The site on this target, a DUF2188 domain-containing protein from Actinomycetes, posed a problem of mixed chemistry. A binder had to cover aromatic and aliphatic side chains while accommodating the charged residues and exposed backbone groups around them.

Target sequence: MTWQWRYQGNTGGGELGEVSEEFPSQSDAESWLGEEWRQLSAAGVDQVTLEENGRVEYAMPLTND

Starting design, an 88-residue minibinder: SKSSPKAYVAALKAAAEKAFGDELPKNLVEIADELEEVAEKIEELEEEEEDDEESPELKAAKKEFNKLVGKFKVMFKIIYEQLVSALQ

The starting binder engaged through its third helix. Its K67 and K71 lay along the target strand at E57 to A59, while its V74, M75 and I78 covered a patch including target L33, W37 and M60. Farther along, binder K77, E81, Q82 and S85 met target G34, W37, R38 and the loop from L62 to N64.

All structures, and all judgments of whether an edit strengthened, weakened or preserved binding, were computed rather than measured. Each variant was made from and compared with the current lead, initially the starting design.

## Variant 1: I78A/E81M

I78A/E81M was predicted to render the binder far less potent at binding the target. Binder I78 had rested on target L33 and W37, and binder E81 had hydrogen-bonded to target W37 and R38. The variant could not be placed reliably. Lost nonpolar bulk and a lost carboxylate were both plausible causes, but could not be separated.

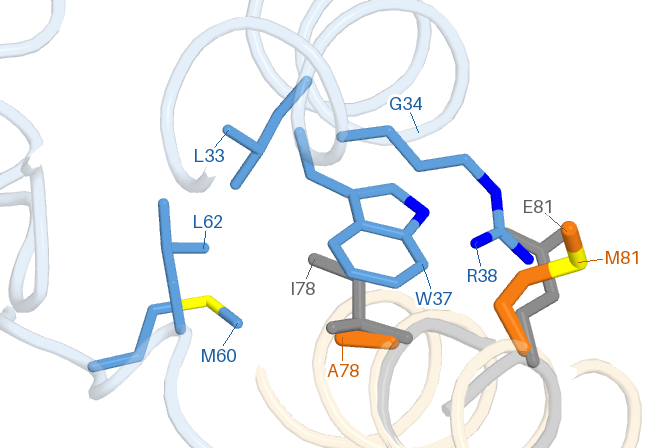
I78A/E81M laid onto the starting pose near target L33, W37 and R38, with old side chains gray, new ones orange and target residues blue. Dashes in these pictures mark polar contacts in a single prediction; the discussion ignores those that don't recur across predictions.

## Variant 2: I78L

With I78L, the binder was expected to bind less tightly. No dependable binding geometry emerged. Because leucine matches isoleucine in size and is similarly nonpolar, the result suggested that the surface at target L33 and W37 was sensitive to where the side chain branched.

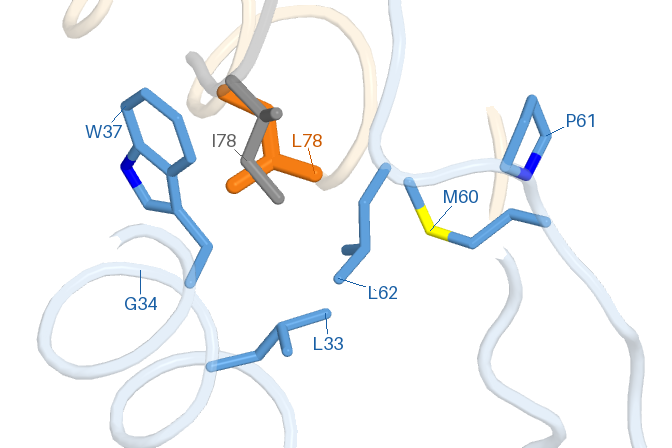
I78L beside target L33, W37 and M60.

## Variant 3: G70L

G70L gave a binder modelled to bind more weakly than the current lead. Binder G70 had only grazed target Q26, E30 and Y58, and the variant's placement was uncertain. A bulky hydrophobic group may have fitted poorly against this largely polar edge.

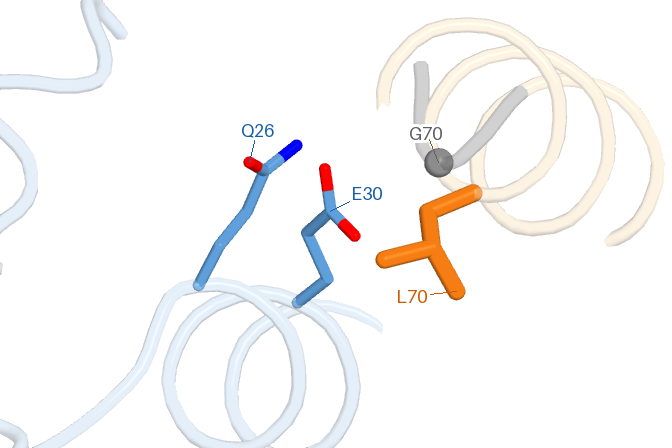
G70L beside target Q26 and E30.

## Variant 4: G70D

In a word, the prediction for G70D was worse. Again, the complex was too uncertain to assign contacts. Aspartate could have been repelled by target E30, although limited room at binder position 70 would account for the leucine result as well.

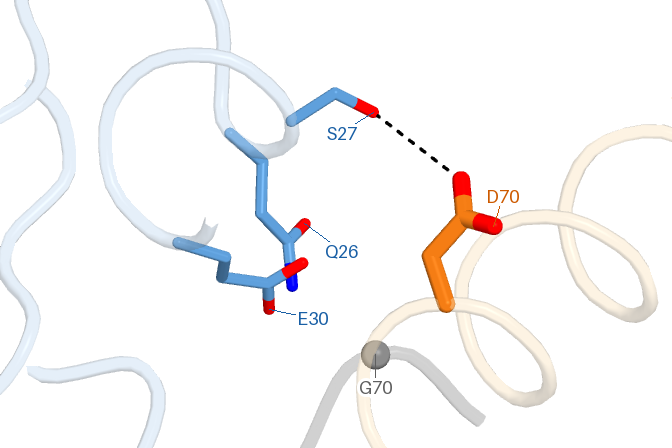
G70D near target Q26, S27 and E30.

## Variant 5: I78M

Computed affinity following I78M turned out lower. No trustworthy pose showed what replaced the packing on target L33 and W37. Methionine is nonpolar but unbranched and flexible, and may have matched that surface less well than the more rigid isoleucine. The starting design remained the current lead.

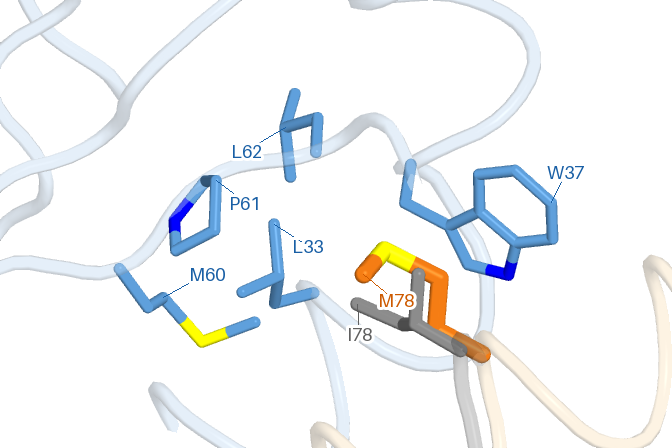
I78M near target L33, W37 and M60.

## Variant 6: V74L/K77Q

V74L/K77Q was predicted to make the binder far more potent, and both edits were carried forward. Binder L74 kept valine's contacts with target E30, L33 and M60 and also reached target W5. Binder Q77 hydrogen-bonded to the backbone of target G34, where lysine had simply rested. Elsewhere, binder E81 gained a salt bridge to target R38, and binder Q82 a hydrogen bond to target N64. Fuller hydrophobic packing and better polar pairing may both have contributed, but neither edit was tested alone.

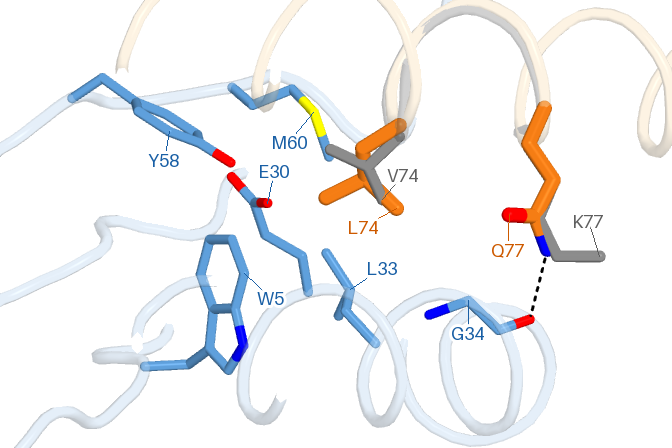
V74L/K77Q with target W5, E30, L33, G34 and M60.

## Variant 7: N66Q/G70N

With N66Q/G70N, binding was expected to be less tight. Binder N66 had brushed target Q26, whereas Q66 found no lasting partner, and binder N70 only skimmed target E30. Binder K67 gained a salt bridge to target E57 but lost its bond to that residue's backbone and its packing on target Y58. The salt bridge from binder E81 to target R38 also disappeared. A side chain at position 70 may have unsettled the helix, though N66Q could have shared responsibility.

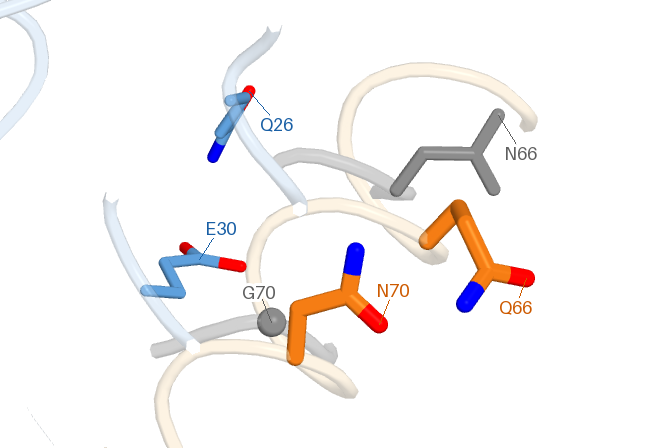
N66Q/G70N near target Q26 and E30.

## Variant 8: E81D/Q82R

The E81D/Q82R binder was modelled to bind about as strongly as the current lead, and was not adopted. The shorter D81 lost glutamate's contacts with target W37 and had a backbone hydrogen bond to target R38 in place of the salt bridge. Binder Q77 also released target G34. Binder R82 retained glutamine's contacts and added packing on target N64, which might have offset those losses.

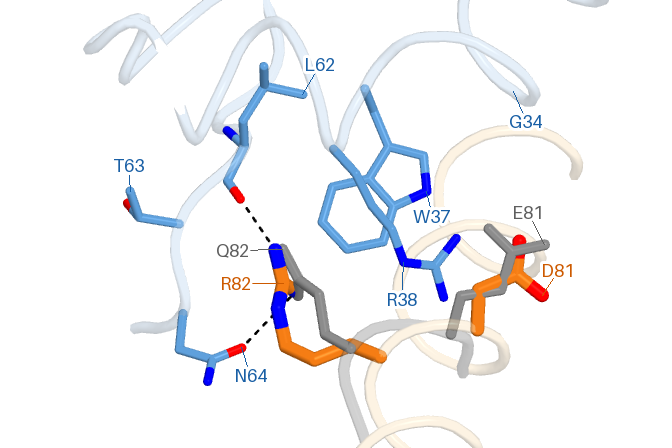
E81D/Q82R with target W37, R38, L62 and N64.

## Variant 9: I78L/E81Q

In brief, the prediction for I78L/E81Q was far worse. Binder L78 touched target W37 but no longer L33, while the neutral Q81 kept its contacts with target W37 but could not form a salt bridge with R38. Hydrogen bonds from binder Q77 to target G34 and from binder Q82 to target N64 were also lost. I78L alone had been unfavorable in the starting design, so the missing charge was probably only part of the explanation.

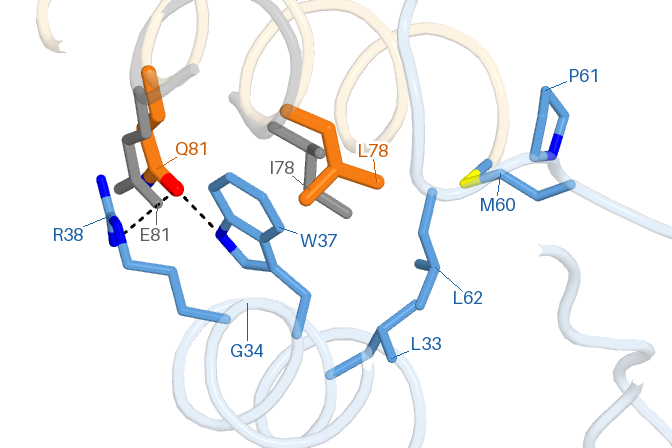
I78L/E81Q with target L33, W37 and R38.

## Variant 10: L74F/I78T

Predicted affinity following L74F/I78T was much lower. Binder L74 and I78 had together covered target W5, L33, W37 and M60, and the variant had no reliable docked position. Phenylalanine may have been too bulky, or threonine too small and polar despite branching like isoleucine.

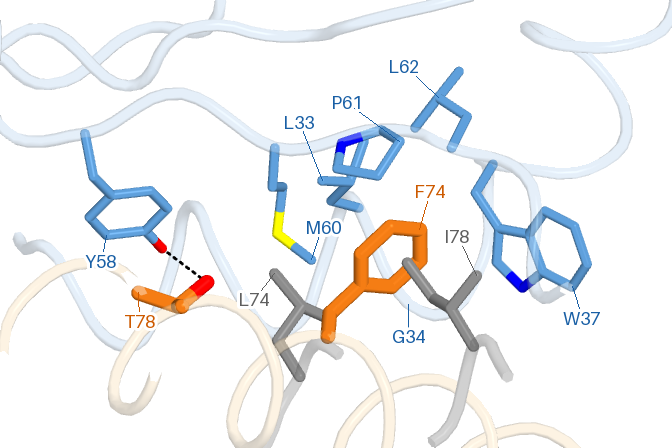
L74F/I78T near target L33, W37, Y58 and M60.

## Variant 11: K67A

K67A was predicted to leave the binder less potent. Lysine had hydrogen-bonded to the backbone of target E57 and lain against E57 and Y58, whereas alanine retained only packing on E57. Binder E81 also stopped packing against target W37. A methyl group offers no hydrogen bond, which probably suited this polar edge poorly.

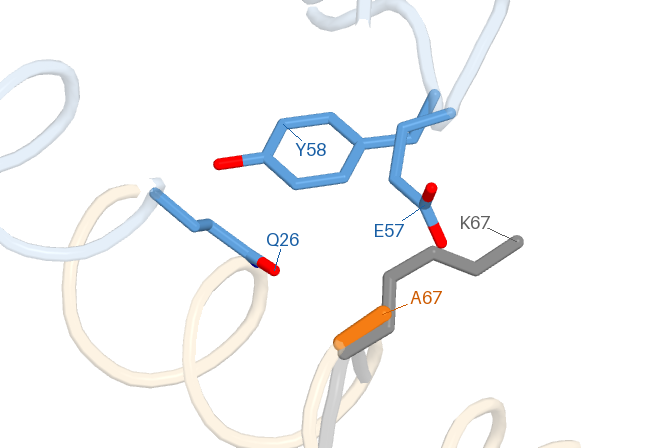
K67A beside target Q26, E57 and Y58.

## Variant 12: I79F

With I79F, the binder was expected to bind more tightly, and this variant became the current lead. Isoleucine had contacted only target N64, while phenylalanine spanned T63 and N64. Binder P25 now also met target N64, and binder Q82 switched its hydrogen bond to that residue's backbone. The broad ring appeared to give the target loop a surface to settle against.

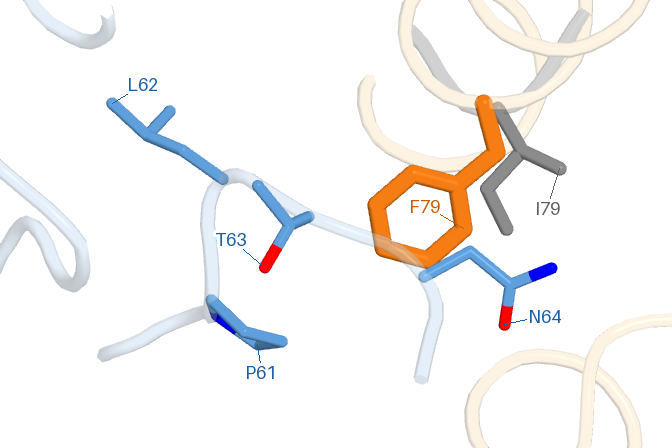
I79F beside target P61, L62, T63 and N64.

## Variant 13: N27Q

N27Q yielded a binder computed to bind about as strongly as the current lead, and was not retained. In the binder's second helix, N27 had made only glancing contact with target P61. Glutamine also approached target T63, N64 and D65, but all these contacts were marginal, consistent with a position on the rim of the interface.

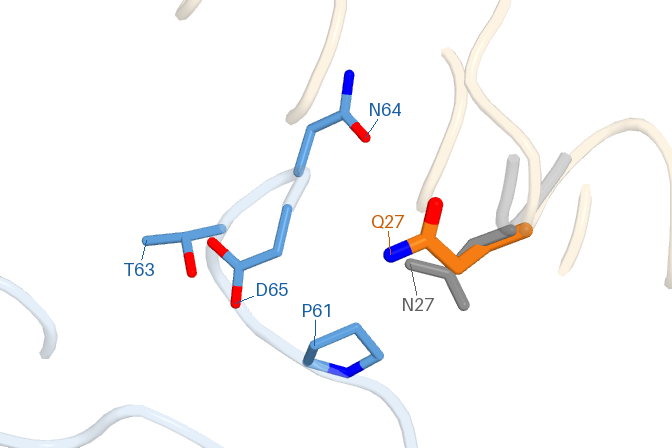
Binder N27Q near target P61, T63, N64 and D65.

## Variant 14: F79V

The predicted effect of F79V was, in a word, unfavorable. Valine lost the ring's contact with target T63 and scarcely reached N64, which also lost its packing with binder P25 and its backbone bond to binder Q82. A new salt bridge from binder K63 to target E52 and a backbone hydrogen bond between binder K67 and target Q26 apparently did not compensate.

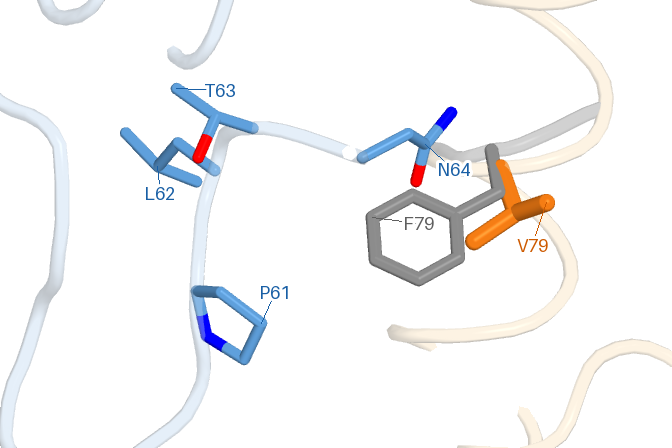
F79V beside target T63 and N64.

## Variant 15: K67S

Computed affinity following K67S turned out higher, and the edit was carried forward. Serine gave up lysine's packing on target E57 and Y58 and its bond to the E57 backbone, hydrogen-bonding instead to target Q26 and E57. Since alanine had fared worse than lysine, the benefit probably came from the hydroxyl rather than from small size alone.

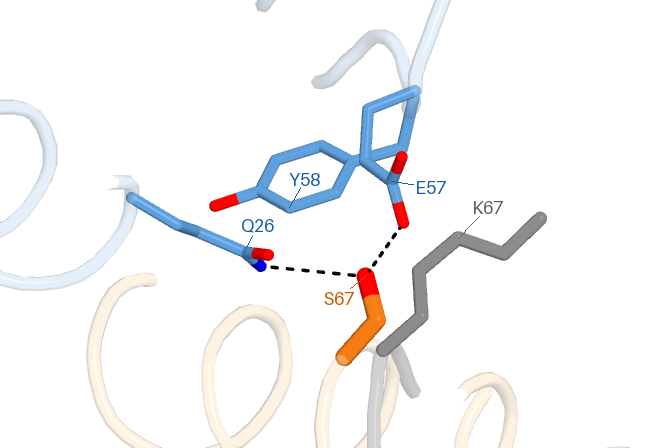
K67S beside target Q26, E57 and Y58.

## Variant 16: F79L

F79L was predicted to render the binder less potent. Leucine still lay against target N64 but missed T63. As with valine, target N64 lost its contact with binder P25 and its backbone bond to binder Q82, although binder E81 regained packing on target W37. Isoleucine, valine and leucine had now all trailed phenylalanine, suggesting that the ring's reach and flat face mattered beyond hydrophobicity.

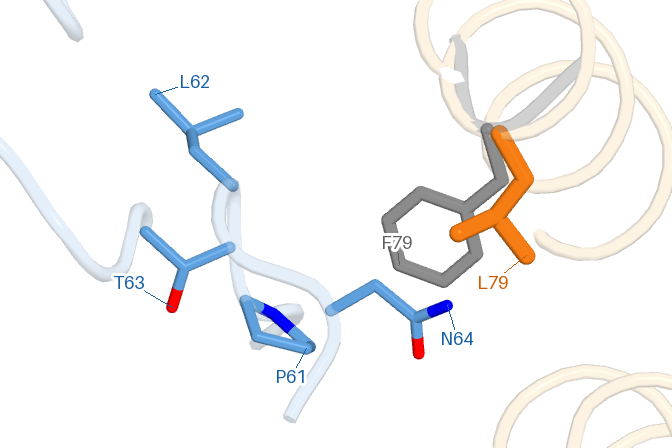
F79L beside target T63 and N64.

## Variant 17: L74N/F79M

With L74N/F79M, the binder was expected to bind far less tightly. Binder N74 kept only target M60, losing W5, E30 and L33. Binder M79 hardly reached target N64, and the accompanying contacts from binder P25 and Q82 were again lost. Gains elsewhere, including a salt bridge from binder K63 to target E52, did not make up the difference. A polar amide on the hydrophobic patch and a less supported loop could both have been costly.

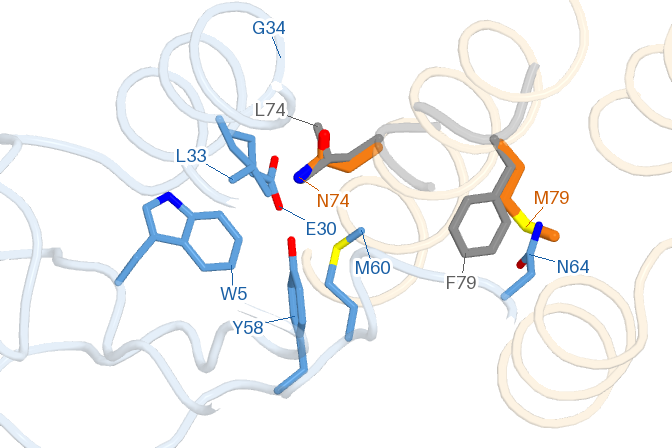
L74N/F79M with target W5, E30, L33, M60 and N64.

## Variant 18: E81K

The E81K binder was modelled to bind much more weakly than the current lead. Glutamate had hydrogen-bonded to target W37 and paired with R38, whereas lysine only brushed target G34, W37 and R38. Losses extended along the binder helix, with S67, Q77 and I78 releasing target Q26, G34 and L33, respectively. Repulsion between the new positive charge and target R38 may have displaced the helix.

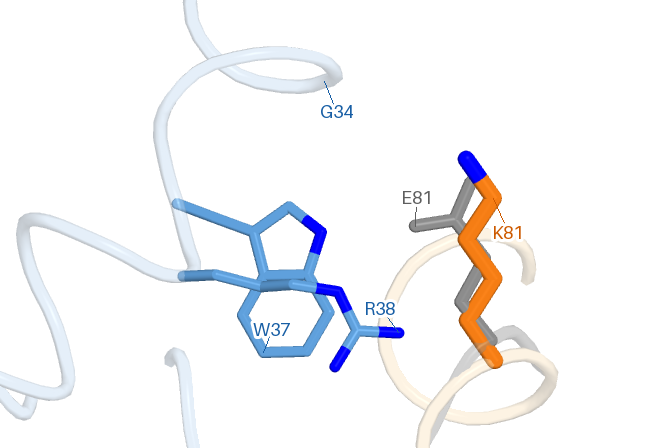
E81K near target G34, W37 and R38.

## The final design

The best design overall was variant 15, carrying K67S/V74L/K77Q/I79F. It was predicted to bind far better than the starting design, and its interface was modelled with confidence.

Final sequence: SKSSPKAYVAALKAAAEKAFGDELPKNLVEIADELEEVAEKIEELEEEEEDDEESPELKAAKKEFNSLVGKFKLMFQIFYEQLVSALQ

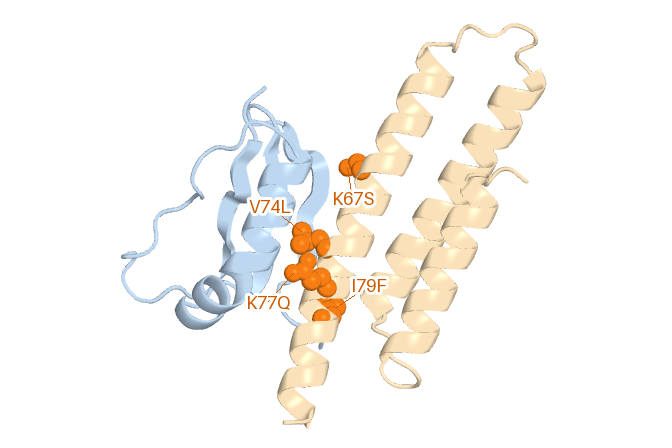
The final complex, with the target pale blue, the binder pale orange and the side chains of K67S/V74L/K77Q/I79F as orange spheres.

## What the target wanted from a binder

The predictions favored a helix with a closely fitted aliphatic center: leucine at binder position 74 against target W5, E30, L33 and M60, and isoleucine at 78 against target L33 and W37. Phenylalanine at binder position 79 extended this surface to target T63 and N64. Binder K71, on target Y58 and A59, and binder M75, on target M60, also belonged to the interface but were never varied.

Around this center, the predictions favored well-placed polar groups. These were serine at binder position 67 for target Q26 and E57, and glutamate at 81 for target W37 and R38. Glutamines at binder positions 77 and 82 hydrogen-bonded to the target backbone, although K77Q was tested only alongside V74L, and E81D/Q82R was tolerated as a pair.

The predictions argued against replacing binder G70, exchanging I78 even for similar side chains, or placing alanine at 67, an aliphatic residue at 79 or a positive charge at 81. Phenylalanine and asparagine at 74 also looked best avoided, though that evidence came only from paired edits.